# Editing a minibinder against TsaE

A phenylalanine projects from an edge strand of TsaE, a tRNA threonylcarbamoyladenosine biosynthesis protein from Gammaproteobacteria. A 63-residue minibinder pairs its first strand with this edge and lays its helix beside the ring. All structures and outcomes here are computed, and none has been confirmed by experiment.

Target: MTDYQCFIADGMQMQAFGAKLALCCKQLSLLELQGDLGAGKTTLTRGFLRGLGVTGAVKSPTYTLVELYECVDMNIAHFDLYRLADPEELLFIGIEDYLADRLCIVEWPEKGQGVLPVADLECVISYDNEGRHLYFKAGSQAGQQALLQLQSVMLR

Starting binder: MRVYLILASSEETVQERKKQIVREAVEEEGYDEEAVTIDSFEEERDEDTGKPYWALQIIISKQ

Backbone model:
């Protein structure tokens, strides 16, 4: 079992890392991003989406719950559950339909506990002095394959 | 097996973090120095800004 961890010194590198991670996640349904306010969840997502060709501002959909992106090879749903009052609200919006045909990138996934399935890939972002530490945990075979691809992408 | 990636805007920062990771693996977790390998070390350019950054990937083999 591969243990994959990162130290990322600032926001520019966080976005660059996100773009590389995007190349590895084409087979995933659920990517969860955990971390305190300001840890870099949205910065990582911005880099991820830019790696798939998205231009323009990328903001966390804290009030709107979800923002959709149509990319060349895949569709993305970016969720922010910070303001979610009840995990069952996810059922009312049809989270199962989103998961069935695209990748869901979910910030604050603990707010959806009990309704969200096991993520293909979890990323925990914590503060490390001026930088950030990322710890990845795969919850599926697809998630494990994404980490193997990530190791290979960084090898070049 | 353990993989560590370090991304930073200076080579100096990357080398300092590498030393810390190697020290912790050898001194605190009991790995041999030979169990720690450099998997890759690259200077990259950010496509948006053109600014350089460095990427170092380390593998620590379990024994």
């Amino acid at each position: 079992m591969t243990d994959y961890q990162c130290f990322i010194a600032d926001g520019m590198q966080m976005q660059a890392f996100g773009a590389k991670l995007a190349l590895c996640c084409k087979q995933l349904s659920l990517l969860e991003l955990q971390g305190d306010l300001g840890a870099g969840k949205t910065t990582l997502t911005r880099g991820f989406l830019r790696g798939l060709g998205v231009t323009g501002a990328v903001k966390s959909p804290t009030y709107t719950l979800v923002e959709l992106y149509e990319c060349v090879d895949m569709n993305i749903a970016h969720f922010d559950l910070y303001r979610l009052a009840d995990p069952e609200e996810l059922l009312f919006i049809g989270i199962e339909d989103y998961l069935a045909d695209r990748l869901c990138i979910v910030e604050w996934p603990e707010k959806g506990q009990g309704v969200l399935p096991v993520a293909d890939l979890e990323c925990v972002i914590s503060y490390d002095n001026e930088g950030r530490h990322l710890y990845f945990k795969a919850g599926s075979q697809a998630g494990q394959q994404a980490l193997l691809q990530l190791q290979s992408v960084m090898l070049r | 097996m353990r993989v560590y990636l370090i991304l930073a805007s200076s080579e100096e920062t990357v080398q300092e973090r590498k030393k810390q990771i190697v020290r912790e693996a050898v001194e605190e977790e009991g790995y041999d120095e030979e169990a720690v390998t450099i998997d890759s070390f690259e200077e990259e350019r950010d496509e948006d800004t053109g600014k350089p950054y460095w990427a170092l990937q380390i593998i620590i083999s379990k024994q």

Residues belong to the binder unless marked as the target's. Each mutant is made from and compared with the current lead, initially the starting binder.

## Arg17Val, Gln57Trp, Ile59Gly

Helix residue Arg17 touches target Phe7 and salt-bridges target Asp128. On the third strand, Gln57 hydrogen-bonds to target Tyr4 and Gln151, and Ile59 grazes the latter. The mutant ranks far lower and has no reliable pose. Replacing Gln57's hydrogen bonds with bulk may contribute.

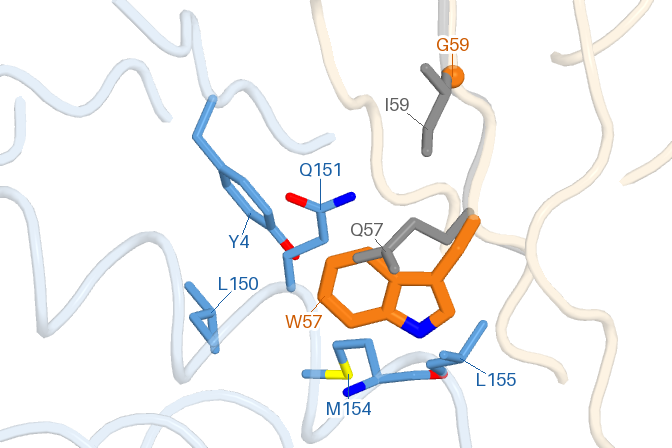
Gln57Trp and Ile59Gly overlaid on the earlier pose near target Tyr4 and Gln151, with old side chains gray, new ones orange and target residues blue. Only one of the repeated predictions is pictured each time, with dashes for its possible hydrogen bonds; the discussion ignores those that don't recur across predictions.

## Glu42Lys

Glu42, on the second strand, rests against target Arg156. Lysine ranks higher and enters the current lead. It hydrogen-bonds to the backbone of target Met154 and Arg156, whose oxygens probably suit an amine better than a carboxylate.

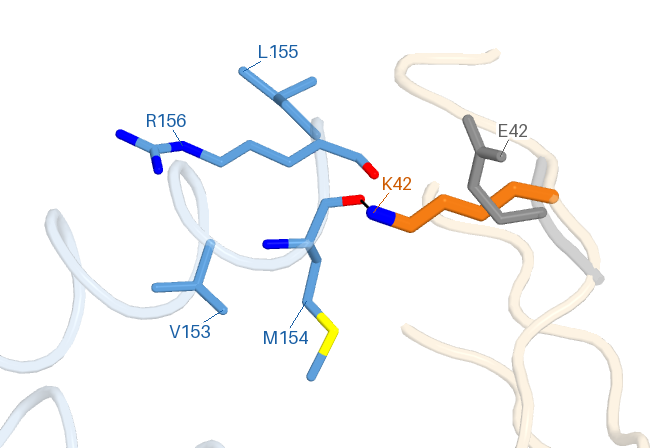
Glu42Lys beside target Met154 and Arg156.

## Tyr4Phe

First-strand Tyr4 lies against target Gln5. Removing its hydroxyl leaves the rank about the same, and tyrosine stays. Phenylalanine keeps the contact, suggesting that the ring suffices.

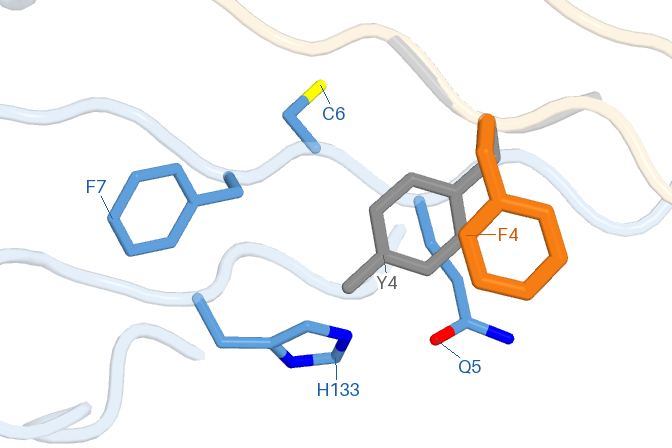
Tyr4Phe beside target Gln5 and His133.

## Arg2Lys, Ile6Ala, Ile21Ala

On the first strand, Arg2 salt-bridges target Asp3 and Ile6 brushes target Phe7; helical Ile21 has no steady partner. This combination ranks far lower. No dependable pose emerges, though trimming two isoleucines may loosen packing between strand and helix.

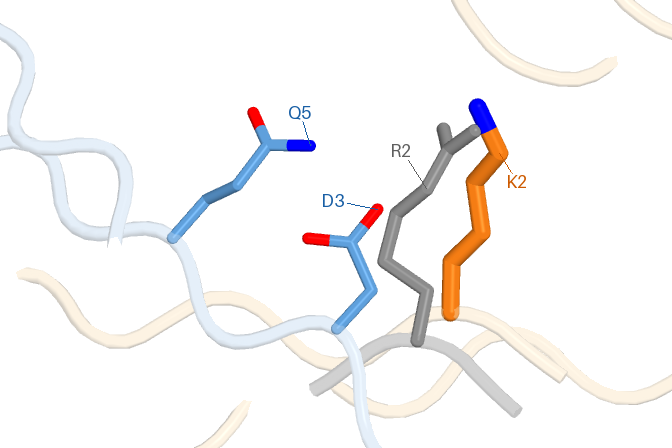
Arg2Lys overlaid on the earlier pose near target Asp3 and Gln5.

## Arg17Glu, Gln20Arg, Asp39Gln

Arg17 pairs with target Asp128, while Gln20, a helical turn away, makes no lasting contact. Second-strand Asp39 meets target Gln151 and Leu155. Ranking higher, the mutant becomes the current lead. Arg20 takes over the salt bridge and Gln39 adds packing against target Gln151, gains that apparently outweigh placing Glu17 near the like-charged target Asp128.

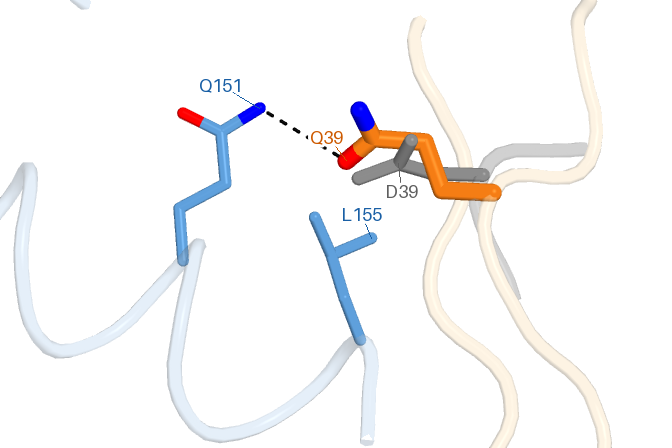
Asp39Gln beside target Gln151 and Leu155.

## Val3Leu, Glu17Trp, Lys42Glu

First-strand Val3 pairs its backbone with target Asp3 and Gln5, Glu17 touches target Phe7, and Lys42 bonds to target Arg156. The result ranks far lower. Trp17 reaches more target surface, but the hydrogen bonds to target Asp3 and Arg156 disappear, probably costing more than the ring adds.

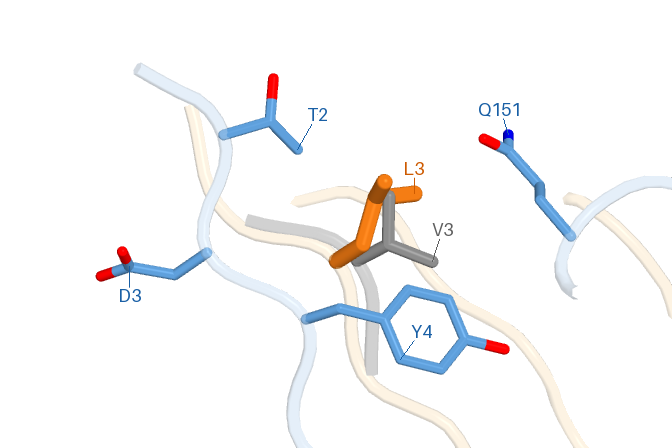
Val3Leu beside target Asp3 and Tyr4.

## Glu17Tyr, Gln39Glu, Ser40Phe, Gln57Asn

Glu17 contacts target Phe7, while Gln39, Ser40 and Gln57 hydrogen-bond to the target's last helix. Together the edits rank lower. Tyr17 keeps its contact and Phe40 covers target Met154 and Leu155, but those hydrogen bonds vanish. Asn57 seems too short to replace glutamine.

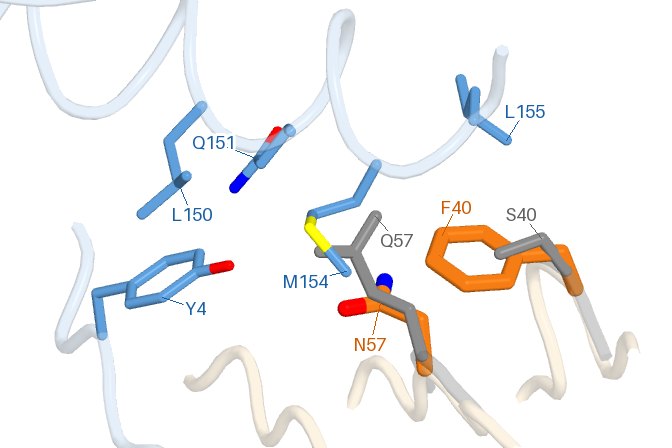
Gln57Asn and Ser40Phe near target Tyr4, Gln151 and Met154.

## Tyr4Phe, Glu34Ser, Glu43Gln

In the current lead, Tyr4 touches target Gln5 through Phe7 and hydrogen-bonds to target His133. Loop residue Glu34 and second-strand Glu43 lack steady target contacts. The rank hardly moves, and nothing is adopted. Phe4 retains only target Gln5, so the hydroxyl's bond appears dispensable.

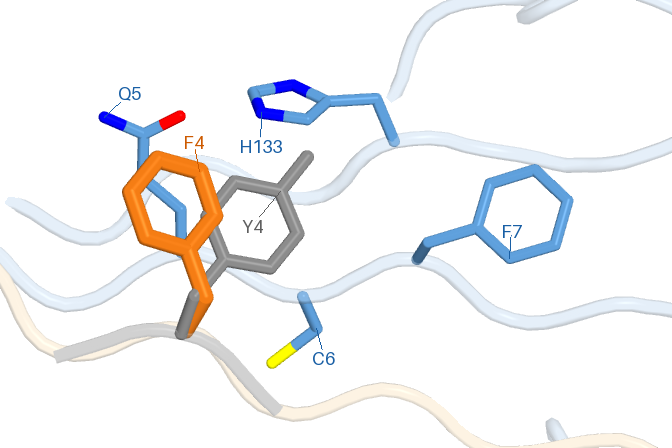
Tyr4Phe near target Gln5, Phe7 and His133.

## Tyr4Phe, Leu5Lys, Lys42Ala, Tyr53Phe

Tyr4 lines the target's edge strand, and Leu5 nestles among target Tyr4, Cys6, Phe17 and Met154. Lys42 holds target Arg156; third-strand Tyr53 meets target Gln13 and Ala16. This mutant ranks far lower, without a trustworthy pose. Burying a charge in Leu5's hydrophobic pocket is a plausible cause, though it is not tested alone.

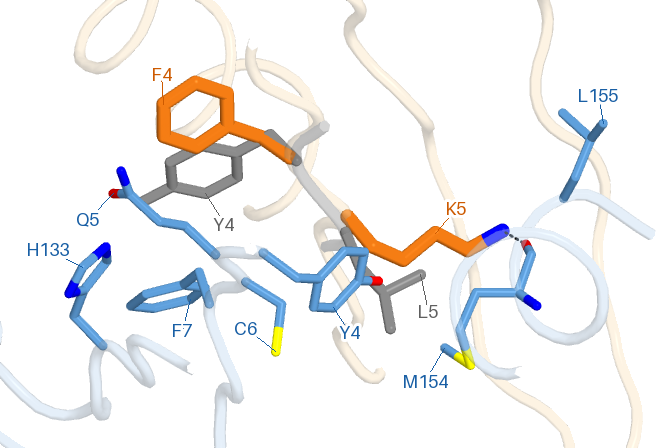
Leu5Lys and Tyr4Phe overlaid on the earlier pose near target Tyr4, Cys6 and Met154.

## Leu7Phe, Ala8Ser, Lys42Glu, Pro52Thr

Leu7 pairs with the target's strand and leans on target Gln13 and Phe17. Ala8 skims target Ala9 and Gln13, third-strand Pro52 grazes target Met12, and Lys42 bonds to target Arg156. The set ranks far lower, and its placement is uncertain. Crowding at position 7 and charge reversal at 42 are both possible reasons.

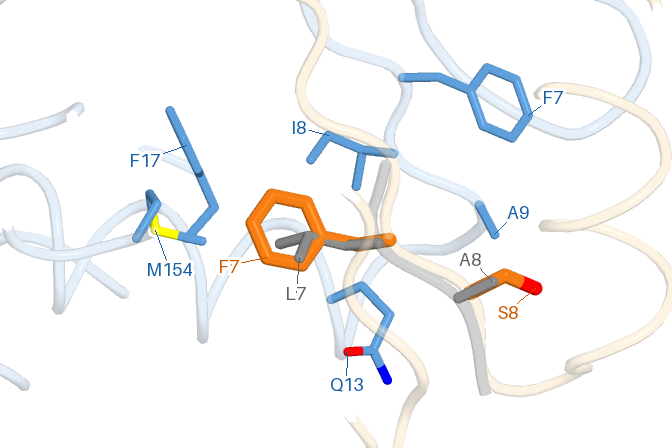
Leu7Phe and Ala8Ser overlaid on the earlier pose near target Gln13 and Phe17.

## Val3Ile, Arg20Gln, Lys42Asn

Val3 sits against target Thr2, Tyr4 and Gln151, while Arg20 and Lys42 engage target Asp128 and Arg156 respectively. The mutant ranks lower. Ile3 preserves valine's contacts, so the likelier causes are the lost salt bridge at 20 and lost packing at 42, where asparagine keeps only a hydrogen bond.

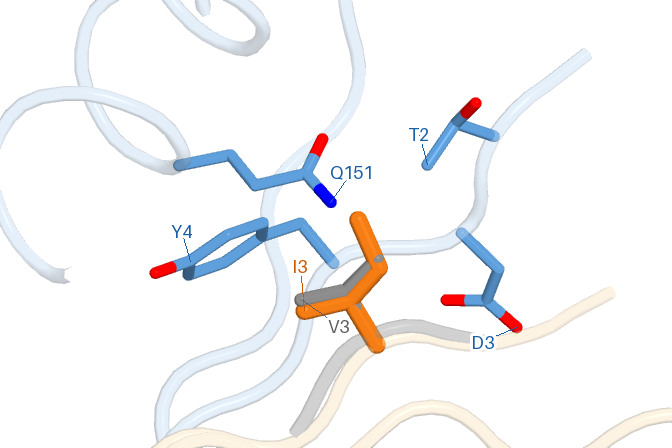
Val3Ile beside target Thr2, Tyr4 and Gln151.

## Val3Ile, Glu16Arg, Asp48Glu, Ala55Ser

Val3 has those same neighbors, and loop residue Asp48 scarcely reaches target Arg50. Helical Glu16 and third-strand Ala55 have no steady target partners. This mutant ranks higher and replaces the current lead. The longer Glu48 salt-bridges target Arg50, a plausible contributor. Ile3 maintains strand pairing, Ser55 brushes target Met154, and Ile6 settles against target Phe7.

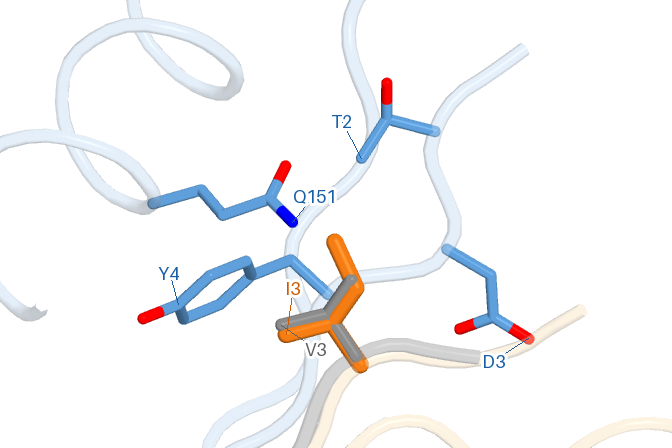
Val3Ile near target Tyr4 and Gln151.

## Ile6Ala

Ile6 now rests on target Phe7. With alanine there, the design ranks lower. The ring is still contacted, but Arg20's salt bridge and Ser40's hydrogen bond are lost, suggesting that isoleucine's bulk helps position the wider interface.

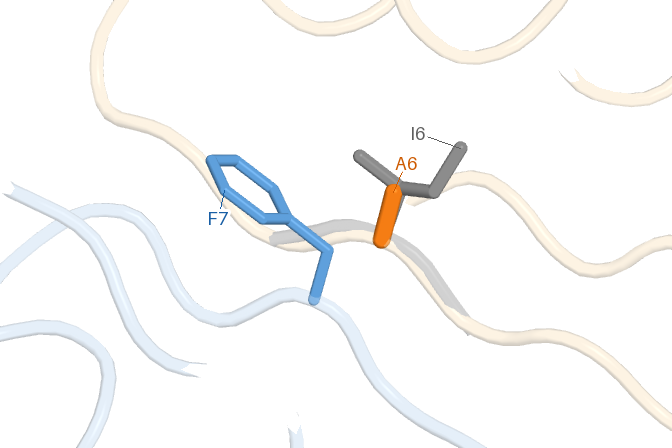
Ile6Ala beside target Phe7.

## Ile3Met, Lys42Glu, Glu48Thr

Ile3 touches target Tyr4 and Gln151, Lys42 bonds to the backbone of target Met154, and Glu48 pairs with target Arg50. The three edits rank far lower. Met3 retains its contacts, so the polar links lost at 42 and 48 are the likelier explanation.

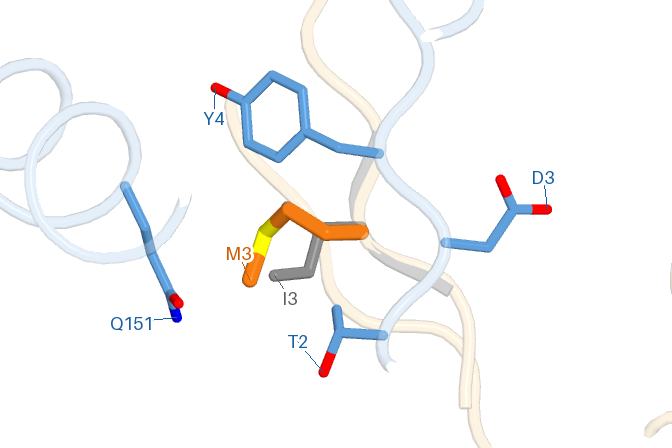
Ile3Met beside target Tyr4 and Gln151.

## Arg2Lys

Arg2 salt-bridges target Asp3 and lies along target Gln5. Lysine ranks lower despite carrying the same charge. It still touches target Asp3 but loses both interactions, so arginine's reach and broad guanidinium group probably matter.

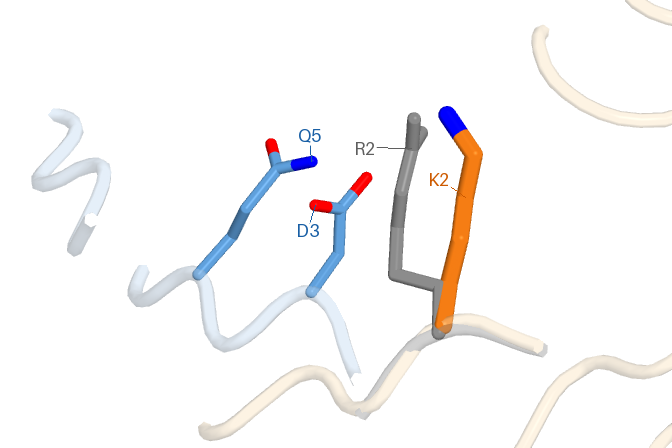
Arg2Lys beside target Asp3 and Gln5.

## Ser9Ala, Gln15Leu, Leu56Ile

Loop residue Ser9 grazes target Gln13; helical Gln15 and third-strand Leu56 make no persistent target contact. The mutant ranks higher and is carried forward. The edited residues gain no contacts to explain this. Elsewhere Ile21 meets target Phe7 and Thr49 meets target Met12, perhaps through a subtle shift in the fold.

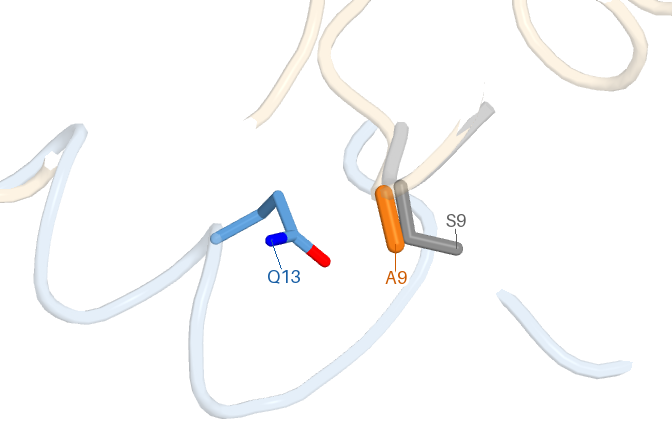
Ser9Ala beside target Gln13.

## Arg20Gln, Gln39Asp, Glu48Asp

Arg20 and Glu48 salt-bridge target Asp128 and Arg50, and Gln39 contacts target Gln151 and Leu155. Shortening all three ranks far lower. Both bridges break, probably accounting for much of the drop, while Asp39 keeps its hydrogen bond to target Gln151 but loses packing there.

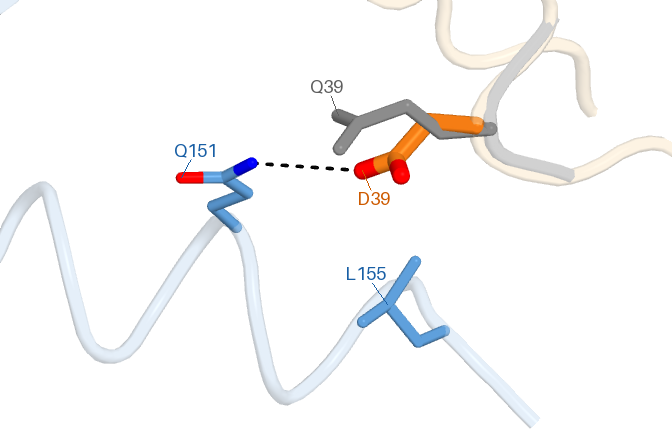
Gln39Asp beside target Gln151 and Leu155.

## Ile3Val, Ile6Ala, Glu43Gln

Ile3 contacts target Tyr4 and Gln151, Ile6 contacts target Phe7, and Glu43 has no steady partner. The design ranks lower. Val3 and Ala6 keep those contacts, yet Arg2 and Arg20 lose their salt bridges, partly echoing Ile6Ala alone and again suggesting a supporting role for Ile6.

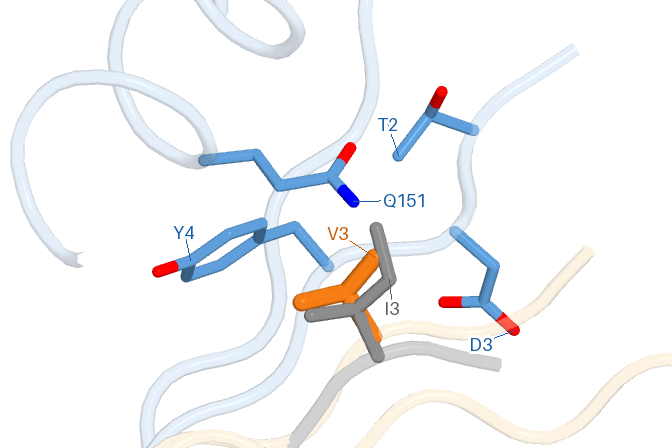
Ile3Val beside target Thr2, Tyr4 and Gln151.

## What TsaE wants from a binder

The best design is the lead established by Ser9Ala, Gln15Leu and Leu56Ile. It also carries Val3Ile, Glu16Arg, Arg17Glu, Gln20Arg, Asp39Gln, Glu42Lys, Asp48Glu and Ala55Ser, and ranks far higher than the start, with a confidently predicted interface.

Final binder: MRIYLILAASEETVLREKKRIVREAVEEEGYDEEAVTIQSFKEERDEETGKPYWSIQIIISKQ

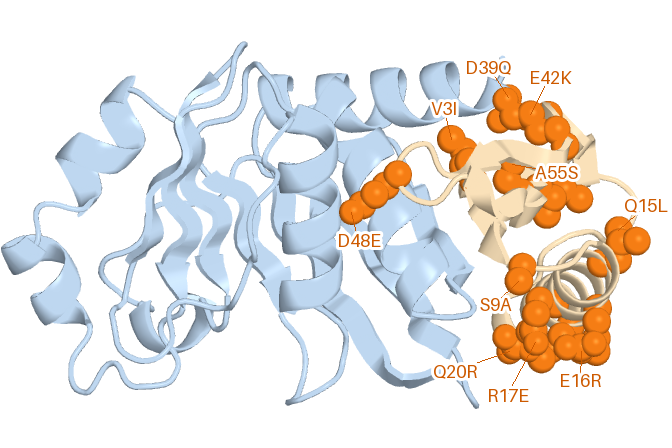
The final complex, with the target pale blue, the binder pale orange and side chains that differ from the start as orange spheres.

The predictions favor a strand paired with the target's edge through hydrophobic residues at 3, 5 and 7, with Ile6 and Ile21 against target Phe7. Position 4 accepts tyrosine or phenylalanine. Around this core they favor long charged side chains: Arg2, Arg20 and Glu48 opposite target Asp3, Asp128 and Arg50. Near the target's last helix, they favor hydrogen bonding from Gln39, Ser40 and Gln57, and lysine at 42.

They disfavor lysine at 2, alanine at 6 and glutamate at 42, each compared in isolation. Evidence from combined edits also argues against a charge at 5, an aromatic ring at 7, resizing Gln57, and shortening the salt-bridging side chains at 20 and 48.